Minibinder design against kinesin light chain

The target is kinesin light chain from Pleosporomycetidae, possibly a single domain of it.

Target sequence: MHRQTLATREKVLGKEHPDTLTSVYCLAYLLADRHRYDESAALYKRACAGYRTVLGNDHPTTRACREHYTKMLASREQDPASLPPKIP

Starting binder sequence: SSEDFEELLESEEARAVYRALQKFARINIAILKGDDFEEKVEKAERLQRRIAALMEAIEPEDEEEREALIGFFDAFRPPLRAAIEEKRQ

The two are predicted to dock like this:
């Protein structure tokens, strides 16, 4: 089996496949943990949109993904390293 | 640009946790659909125990990876438990 990168999973399974969406979601979470918030935000938006389409707004996984995205945005606002310099 | 998870998870133990978490997430996603609910619950419970055991194997110097994986695992554990309780009532 090939090493499972996000790009490989997308090519083999498709962008809306549950395994692809879970990879996007996990990568978004890991990037946020590493303070790479802009990259994380792009992937969270994608994962949340995909889960909403495939599972619906009320599915526990869709809600969990949205909650993690919200927590990432809060962490970004609190992390001095991730913010632009203060405006004088 | 986005990076693959393997660039963010260096230890083999953390990668094993991640692979188990993907299987757990798939079961969680599908738990409320289909007609094999009890089979899915049993698989999910076994994976939860396996994930916990694999996380204990992560070395102390890789605690940052362990903490990130715990956070991701927690995204699926409470919703799964709630769904199981609701279905069984």
């Amino acid at each position: 089996m090939h090493r499972q990168t996000l790009a490989t999973r997308e090519k083999v399974l498709g962008k809306e496949h549950p395994d692809t969406l879970t990879s996007v979601y996990c990568l978004a979470y890991l990037l946020a943990d590493r303070h790479r918030y802009d990259e994380s935000a792009a992937l969270y938006k994608r994962a949340c949109a995909g889960y909403r389409t495939v599972l619906g707004n009320d599915h526990p996984t869709t809600r969990a993904c949205r909650e993690h995205y919200t927590k990432m945005l809060a962490s970004r606002e609190q992390d001095p390293a991730s913010l632009p310099p203060k405006i004088p | 640009s986005s990076e693959d998870f393997e660039e963010l998870l260096e230890s083999e133990e953390a990668r094993a946790v991640y692979r188990a978490l993907q299987k757990f997430a798939r079961i969680n996603i599908a738990i409320l659909k289909g007609d094999d609910f009890e089979e899915k619950v049993e698989k999910a419970e076994r994976l939860q125990r396996r994930i916990a055991a694999l996380m204990e194997a992560i070395e102390p110097e890789d605690e940052e990876e362990r903490e990130a994986l715990i956070g991701f695992f927690d995204a699926f554990r409470p919703p799964l438990r709630a769904a199981i309780e609701e279905k069984r009532q």

All structures and binding outcomes here are computed predictions, not measurements.

Step 1. The mutation P79D replaces a proline in the binder's fourth helix that rests against target Pro60. For this variant, the predicted binding affinity declines, and the starting design is retained. No reliable pose emerges, but a likely reason is that a negative charge suits this nonpolar contact poorly.

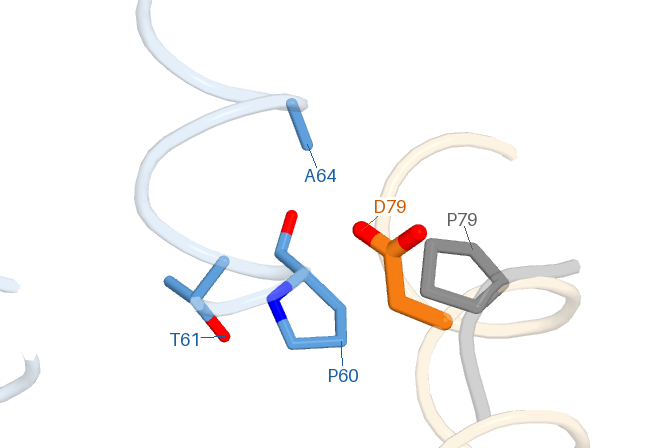
P79D beside target Pro60, Thr61 and Ala64, with the old side chain in gray, the new one in orange and target residues in blue. These views use one predicted model apiece and draw its polar contacts as dashes; the discussion ignores those that don't recur across predictions.

Step 2. R26W and F72G change binder Arg26, which forms a salt bridge from helix 2 to target Asp19, and binder Phe72, which packs from helix 4 against target Tyr25, Cys26 and Tyr29. In their presence, modelled binding appears greatly diminished, and both are dropped. The binder cannot be placed with confidence. Glycine removes a large hydrophobic surface and may loosen the helix, while tryptophan replaces a charge pair with bulk, so either could be responsible.

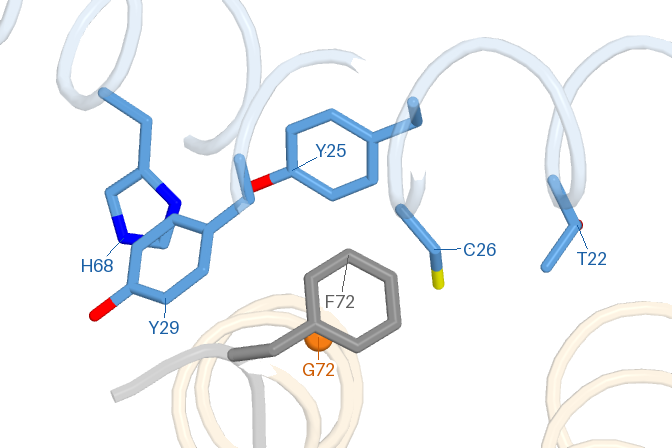
F72G with target Thr22, Tyr25, Cys26, Tyr29 and His68.

Step 3. E86Y alters a glutamate in binder helix 4 that has no lasting contact with the target. By the model's reckoning, the variant binds about as well as the starting design, which stays. The tyrosine also makes no stable contact, which probably explains the result.

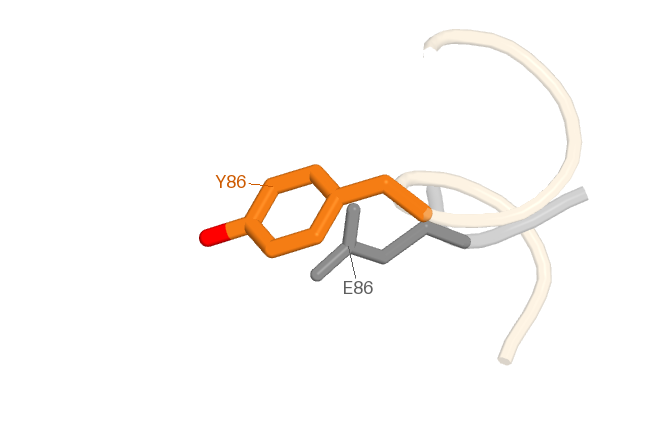
E86Y, with no target residue near enough to draw.

Step 4. L8A and Y18H come together. Binder Leu8, in helix 1, lies against target Leu30 and Leu31 and makes a backbone hydrogen bond to target Arg34, while binder Tyr18, in helix 2, touches target Cys26. The predicted verdict is worsened binding, and neither is kept. There is no dependable pose, though both mutations shrink side chains that cover nonpolar target surface.

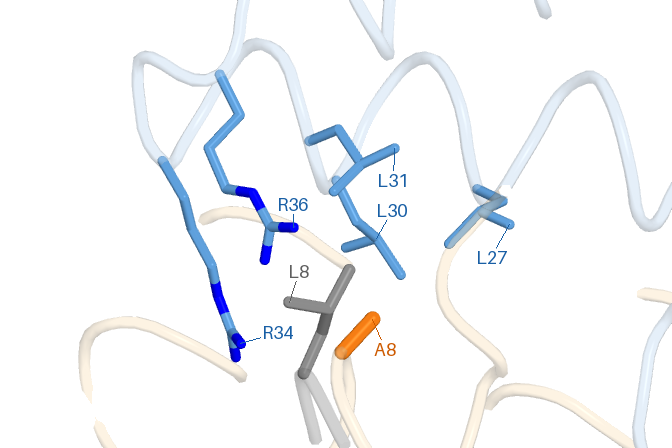
L8A with target Leu27, Leu30, Leu31, Arg34 and Arg36.

Step 5. S1K changes the binder's first residue, which has no regular partner, and F72Y changes the ring lying against target Tyr25, Cys26 and Tyr29. The pair is predicted to impair binding and is discarded. The pose is uncertain. Burying a hydroxyl in a hydrophobic contact is a plausible cost, but the lysine cannot be ruled out.

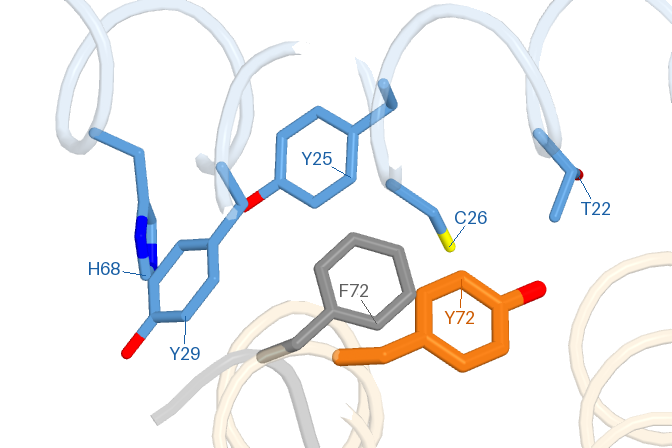
F72Y with target Thr22, Tyr25, Cys26, Tyr29 and His68.

Step 6. Q22E replaces a glutamine in binder helix 2 that hydrogen bonds to target Arg9 and Ser23. For this variant, computed affinity improves greatly, making it the best design so far. Binder Glu22 keeps the bond to target Ser23 and packs against target Ser23 and Cys26. Binder Tyr18 gains contact with target Leu30 and a hydrogen bond to the backbone of target Leu27, while a few contacts elsewhere lapse. A negative charge near target Arg9 probably helps seat the helix.

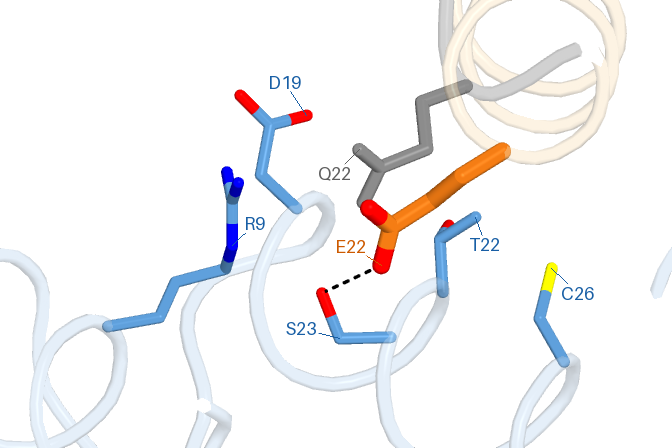
Q22E with target Arg9, Asp19, Thr22, Ser23 and Cys26.

Step 7. D4I and I29T change binder Asp4 in helix 1, which grazes target Thr5 and Leu27, and binder Ile29 in helix 2, which sits against target Pro18, Tyr51, Leu55 and Thr61. With both present, predicted binding appears enhanced, and both are carried forward. The new isoleucine packs against target Leu27. The threonine still touches target Leu55 and Thr61, hydrogen bonds to the latter and makes a backbone hydrogen bond to target His59. The gain could come from the nonpolar match, the polar bonds or both.

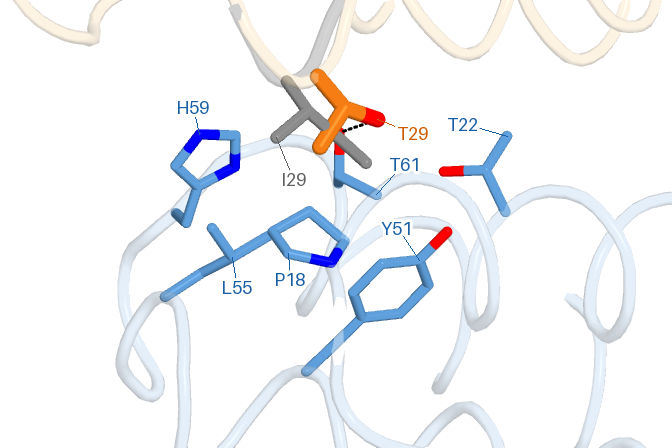
I29T with target Pro18, Tyr51, Leu55, His59 and Thr61.

Step 8. E6N and R26K are made together. Binder Glu6, in helix 1, forms a salt bridge with target Arg3, and binder Arg26 now lies against target Asp19 and Thr22, near the like charge of target Arg9. The model rates the variant a far weaker binder than the best design so far, and it is set aside. The asparagine loses the salt bridge, the lysine keeps the arginine's packing partners, and binder Glu22 slips off target Cys26. These losses may contribute, but do not clearly explain so large a drop.

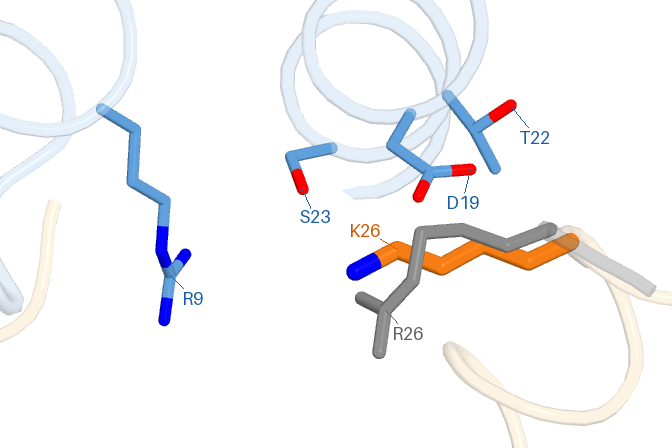
R26K with target Arg9, Asp19, Thr22 and Ser23.

Step 9. G71R replaces a glycine in binder helix 4 that makes a backbone hydrogen bond to target Tyr29. The computed verdict is improved binding, and the mutation is kept. The arginine preserves that bond and adds a salt bridge to target Asp33. This charge pair is the likely benefit, and replacing glycine may also steady the helix.

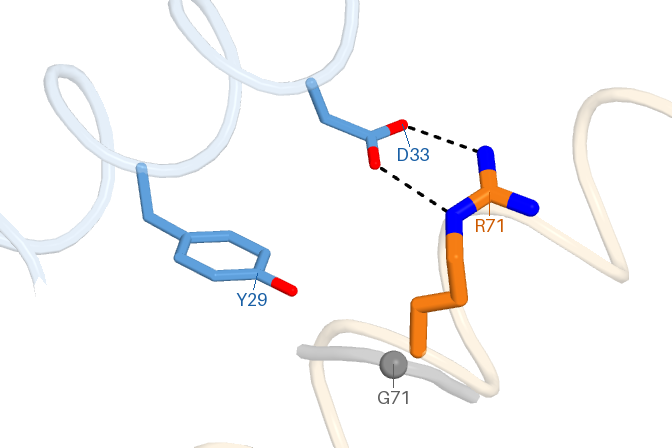
G71R with target Tyr29 and Asp33.

Step 10. F5L changes a residue in binder helix 1 that only brushes target Leu27 and Leu30. It is expected to make little difference to binding and is not adopted. The leucine just reaches target Leu30, suggesting a peripheral position. The salt bridge from binder Glu6 to target Arg3 also disappears, so its loss alone is unlikely to explain step 8.

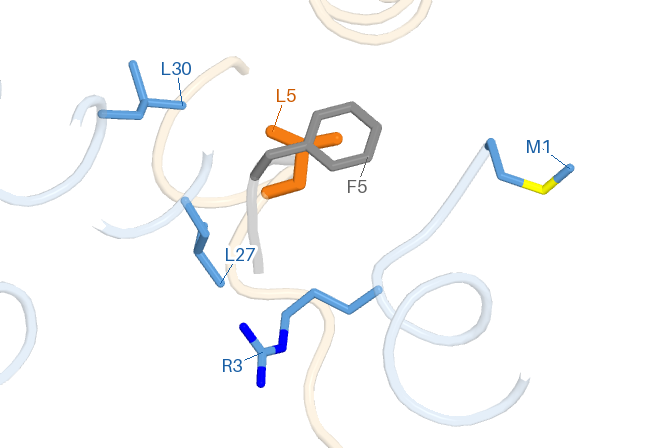
F5L with target Met1, Arg3, Leu27 and Leu30.

Step 11. L8V, R26Q, A68S and P79I are combined. Binder Leu8 contacts target Leu30, Leu31, Arg34 and Arg36, and binder Arg26 remains on target Asp19 and Thr22, near Arg9. In binder helix 4, Ala68 skims target Asp33 and Arg34, and Pro79 touches target Ala64. For this variant, predicted affinity improves, and all four are carried forward. The valine retains target Leu30 and Arg34, and the glutamine keeps the arginine's packing without placing a positive charge beside target Arg9. The serine hydrogen bonds to target Asp33, and the isoleucine spreads over target Tyr25, Pro60 and Ala64. Several of these changes could help, and none can be credited alone.

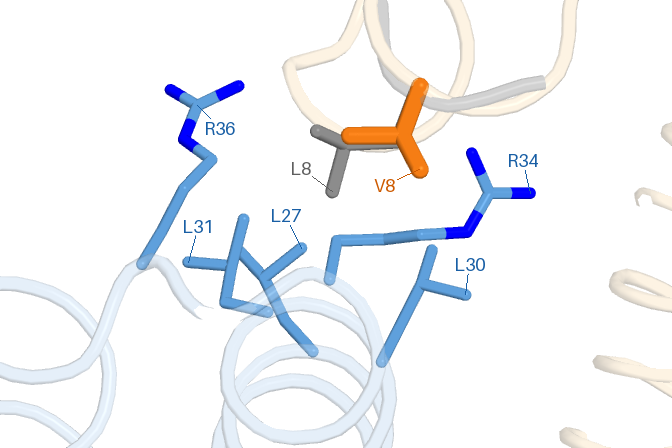
L8V with target Leu27, Leu30, Leu31, Arg34 and Arg36.

Step 12. E3A and E22G replace two binder glutamates. Glu3, in the opening loop, hydrogen bonds to the backbone of target Thr5 and Leu6. Glu22 now forms a salt bridge with target Arg9, alongside its contacts with target Ser23 and Cys26. In the presence of these mutations, modelled binding appears sharply diminished, and both are dropped. The alanine has no stable partner, the glycine scarcely reaches target Asp19 and Ser23, and the pose shifts. Binder Tyr18 loses the contacts it gained in step 6, which points to position 22 as the likelier cause.

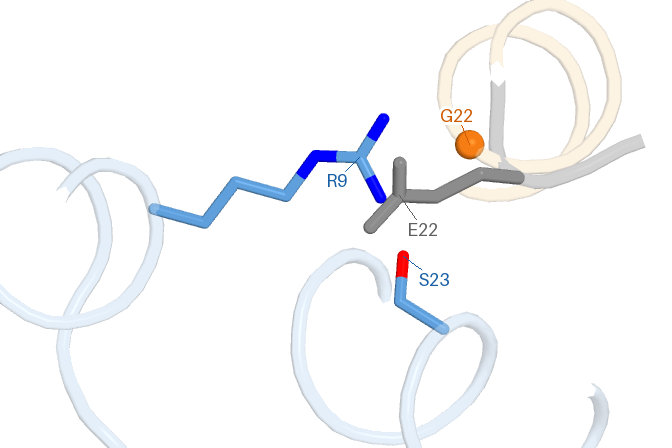
E22G with target Arg9 and Ser23, the old binder overlaid on the new pose.

Step 13. E45K changes a residue in binder helix 3 with no lasting target contact, and F72M replaces the ring now resting on target Cys26 and Tyr29. By the model's reckoning, the variant binds about as well as the best design so far, which is retained. The lysine finds no partner, while the methionine covers the same two target residues as the ring. A large nonpolar side chain seems sufficient here, aromatic or not.

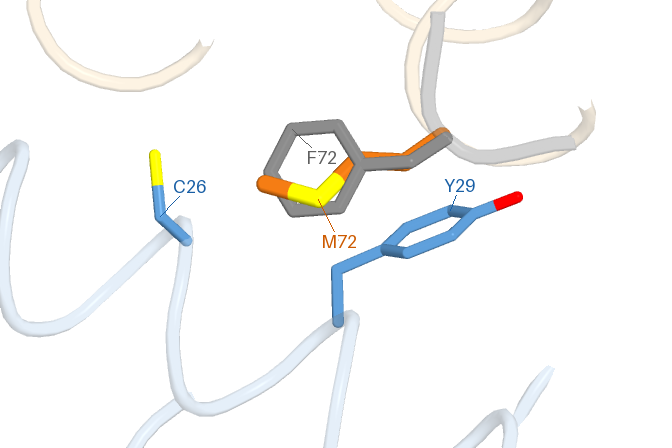
F72M with target Cys26 and Tyr29.

Step 14. E3P replaces the binder loop glutamate that touches target Thr5 and bonds to the backbone of target Thr5 and Leu6. The predicted verdict is roughly steady binding, and the mutation is not kept. The proline meets target Leu31 instead, and binder Ile4 moves from target Leu27 to Thr5. The loop's hydrogen bonds appear replaceable.

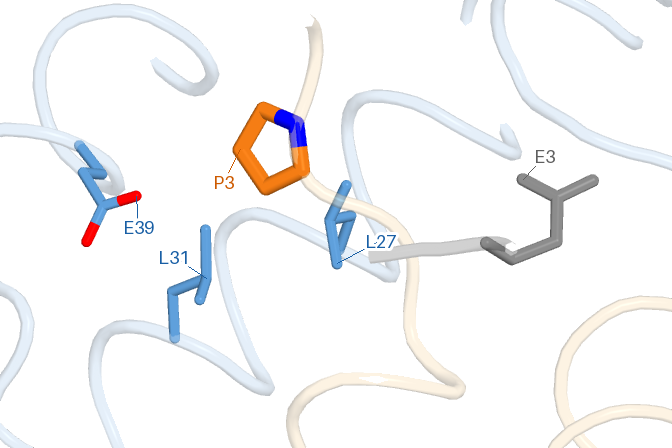
E3P with target Leu27, Leu31 and Glu39, the old binder overlaid on the new pose.

Step 15. F5Y and I79T change binder Phe5, in light contact with target Leu27 and Leu30, and binder Ile79, which spans target Tyr25, Pro60 and Ala64. The pair makes little difference to computed binding and is left out. The tyrosine stays marginal, and the threonine keeps only target Pro60. The isoleucine's wider reach may be unnecessary, or new packing elsewhere, such as binder Glu86 against target Pro60, may compensate.

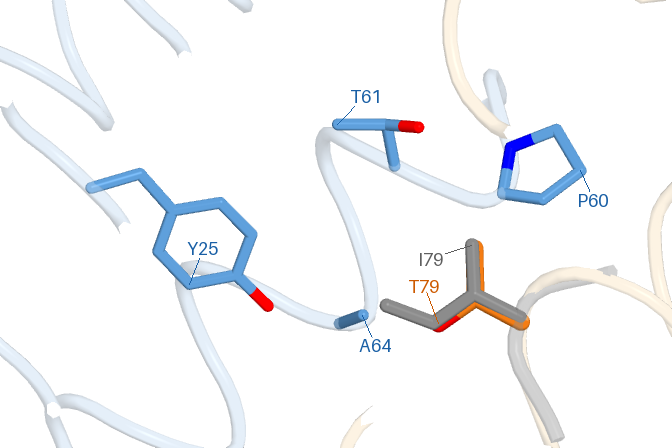
I79T with target Tyr25, Pro60, Thr61 and Ala64.

Step 16. E3F puts an aromatic ring in place of the binder glutamate bonded to the backbone of target Thr5 and Leu6. For this variant, predicted affinity holds about steady, and the mutation is not adopted. The phenylalanine lies along target Arg3, Gln4 and Thr5, suggesting that this loop can trade hydrogen bonds for packing.

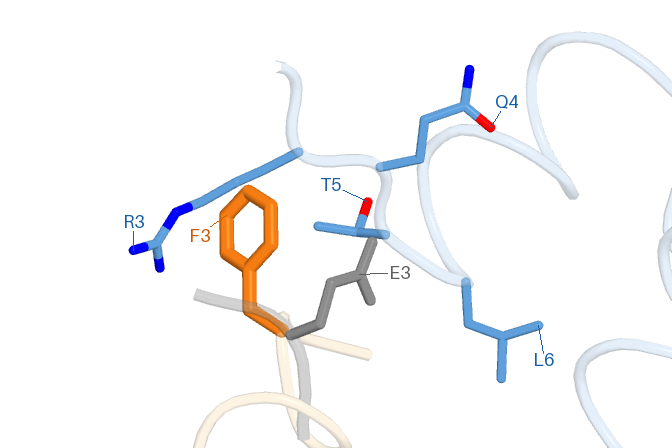
E3F with target Arg3, Gln4, Thr5 and Leu6.

The best design overall comes from step 11 and carries D4I, L8V, Q22E, R26Q, I29T, A68S, G71R and P79I. It is predicted to bind far better than the starting design, and its interface is modelled with confidence.

Final binder sequence: SSEIFEEVLESEEARAVYRALEKFAQINTAILKGDDFEEKVEKAERLQRRIAALMEAIEPEDEEERESLIRFFDAFRPILRAAIEEKRQ

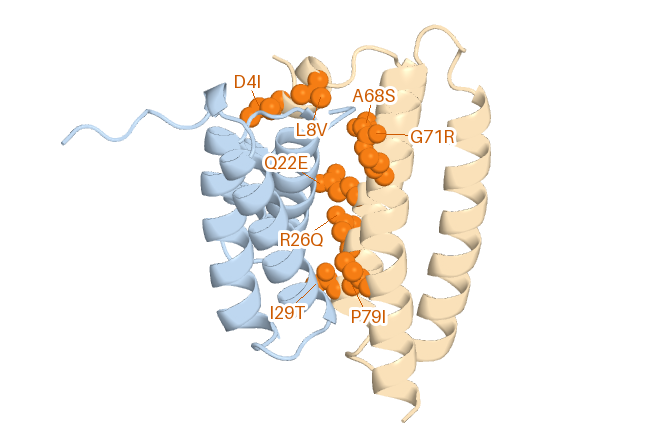
The final complex, with the target in pale blue, the binder in pale orange and side chains that differ from the start as orange spheres.

The predictions most clearly favor two charged binder residues, each supported by a single mutation: glutamate at 22, facing target Arg9 and Ser23, and arginine at 71, facing target Asp33. They also favor hydrophobic cover of target Cys26, Leu27, Tyr29 and Leu30, supplied by binder Ile4, Val8, Tyr18 and a phenylalanine or methionine at 72.

With less certainty, since these mutations come in groups, the predictions favor neutral glutamine at binder position 26 and small hydroxyl side chains at 29 and 68, bonding to target Thr61 and Asp33 respectively. Binder position 79 accepts uncharged isoleucine or threonine against target Pro60, while binder positions 3, 5, 45 and 86 tolerate change without a clear gain.

The predictions argue against aspartate at binder position 79 and probably glycine at 22. On the evidence of paired mutations, they also caution against glycine or tyrosine at 72, tryptophan or lysine at 26, and alanine at 8 combined with histidine at 18.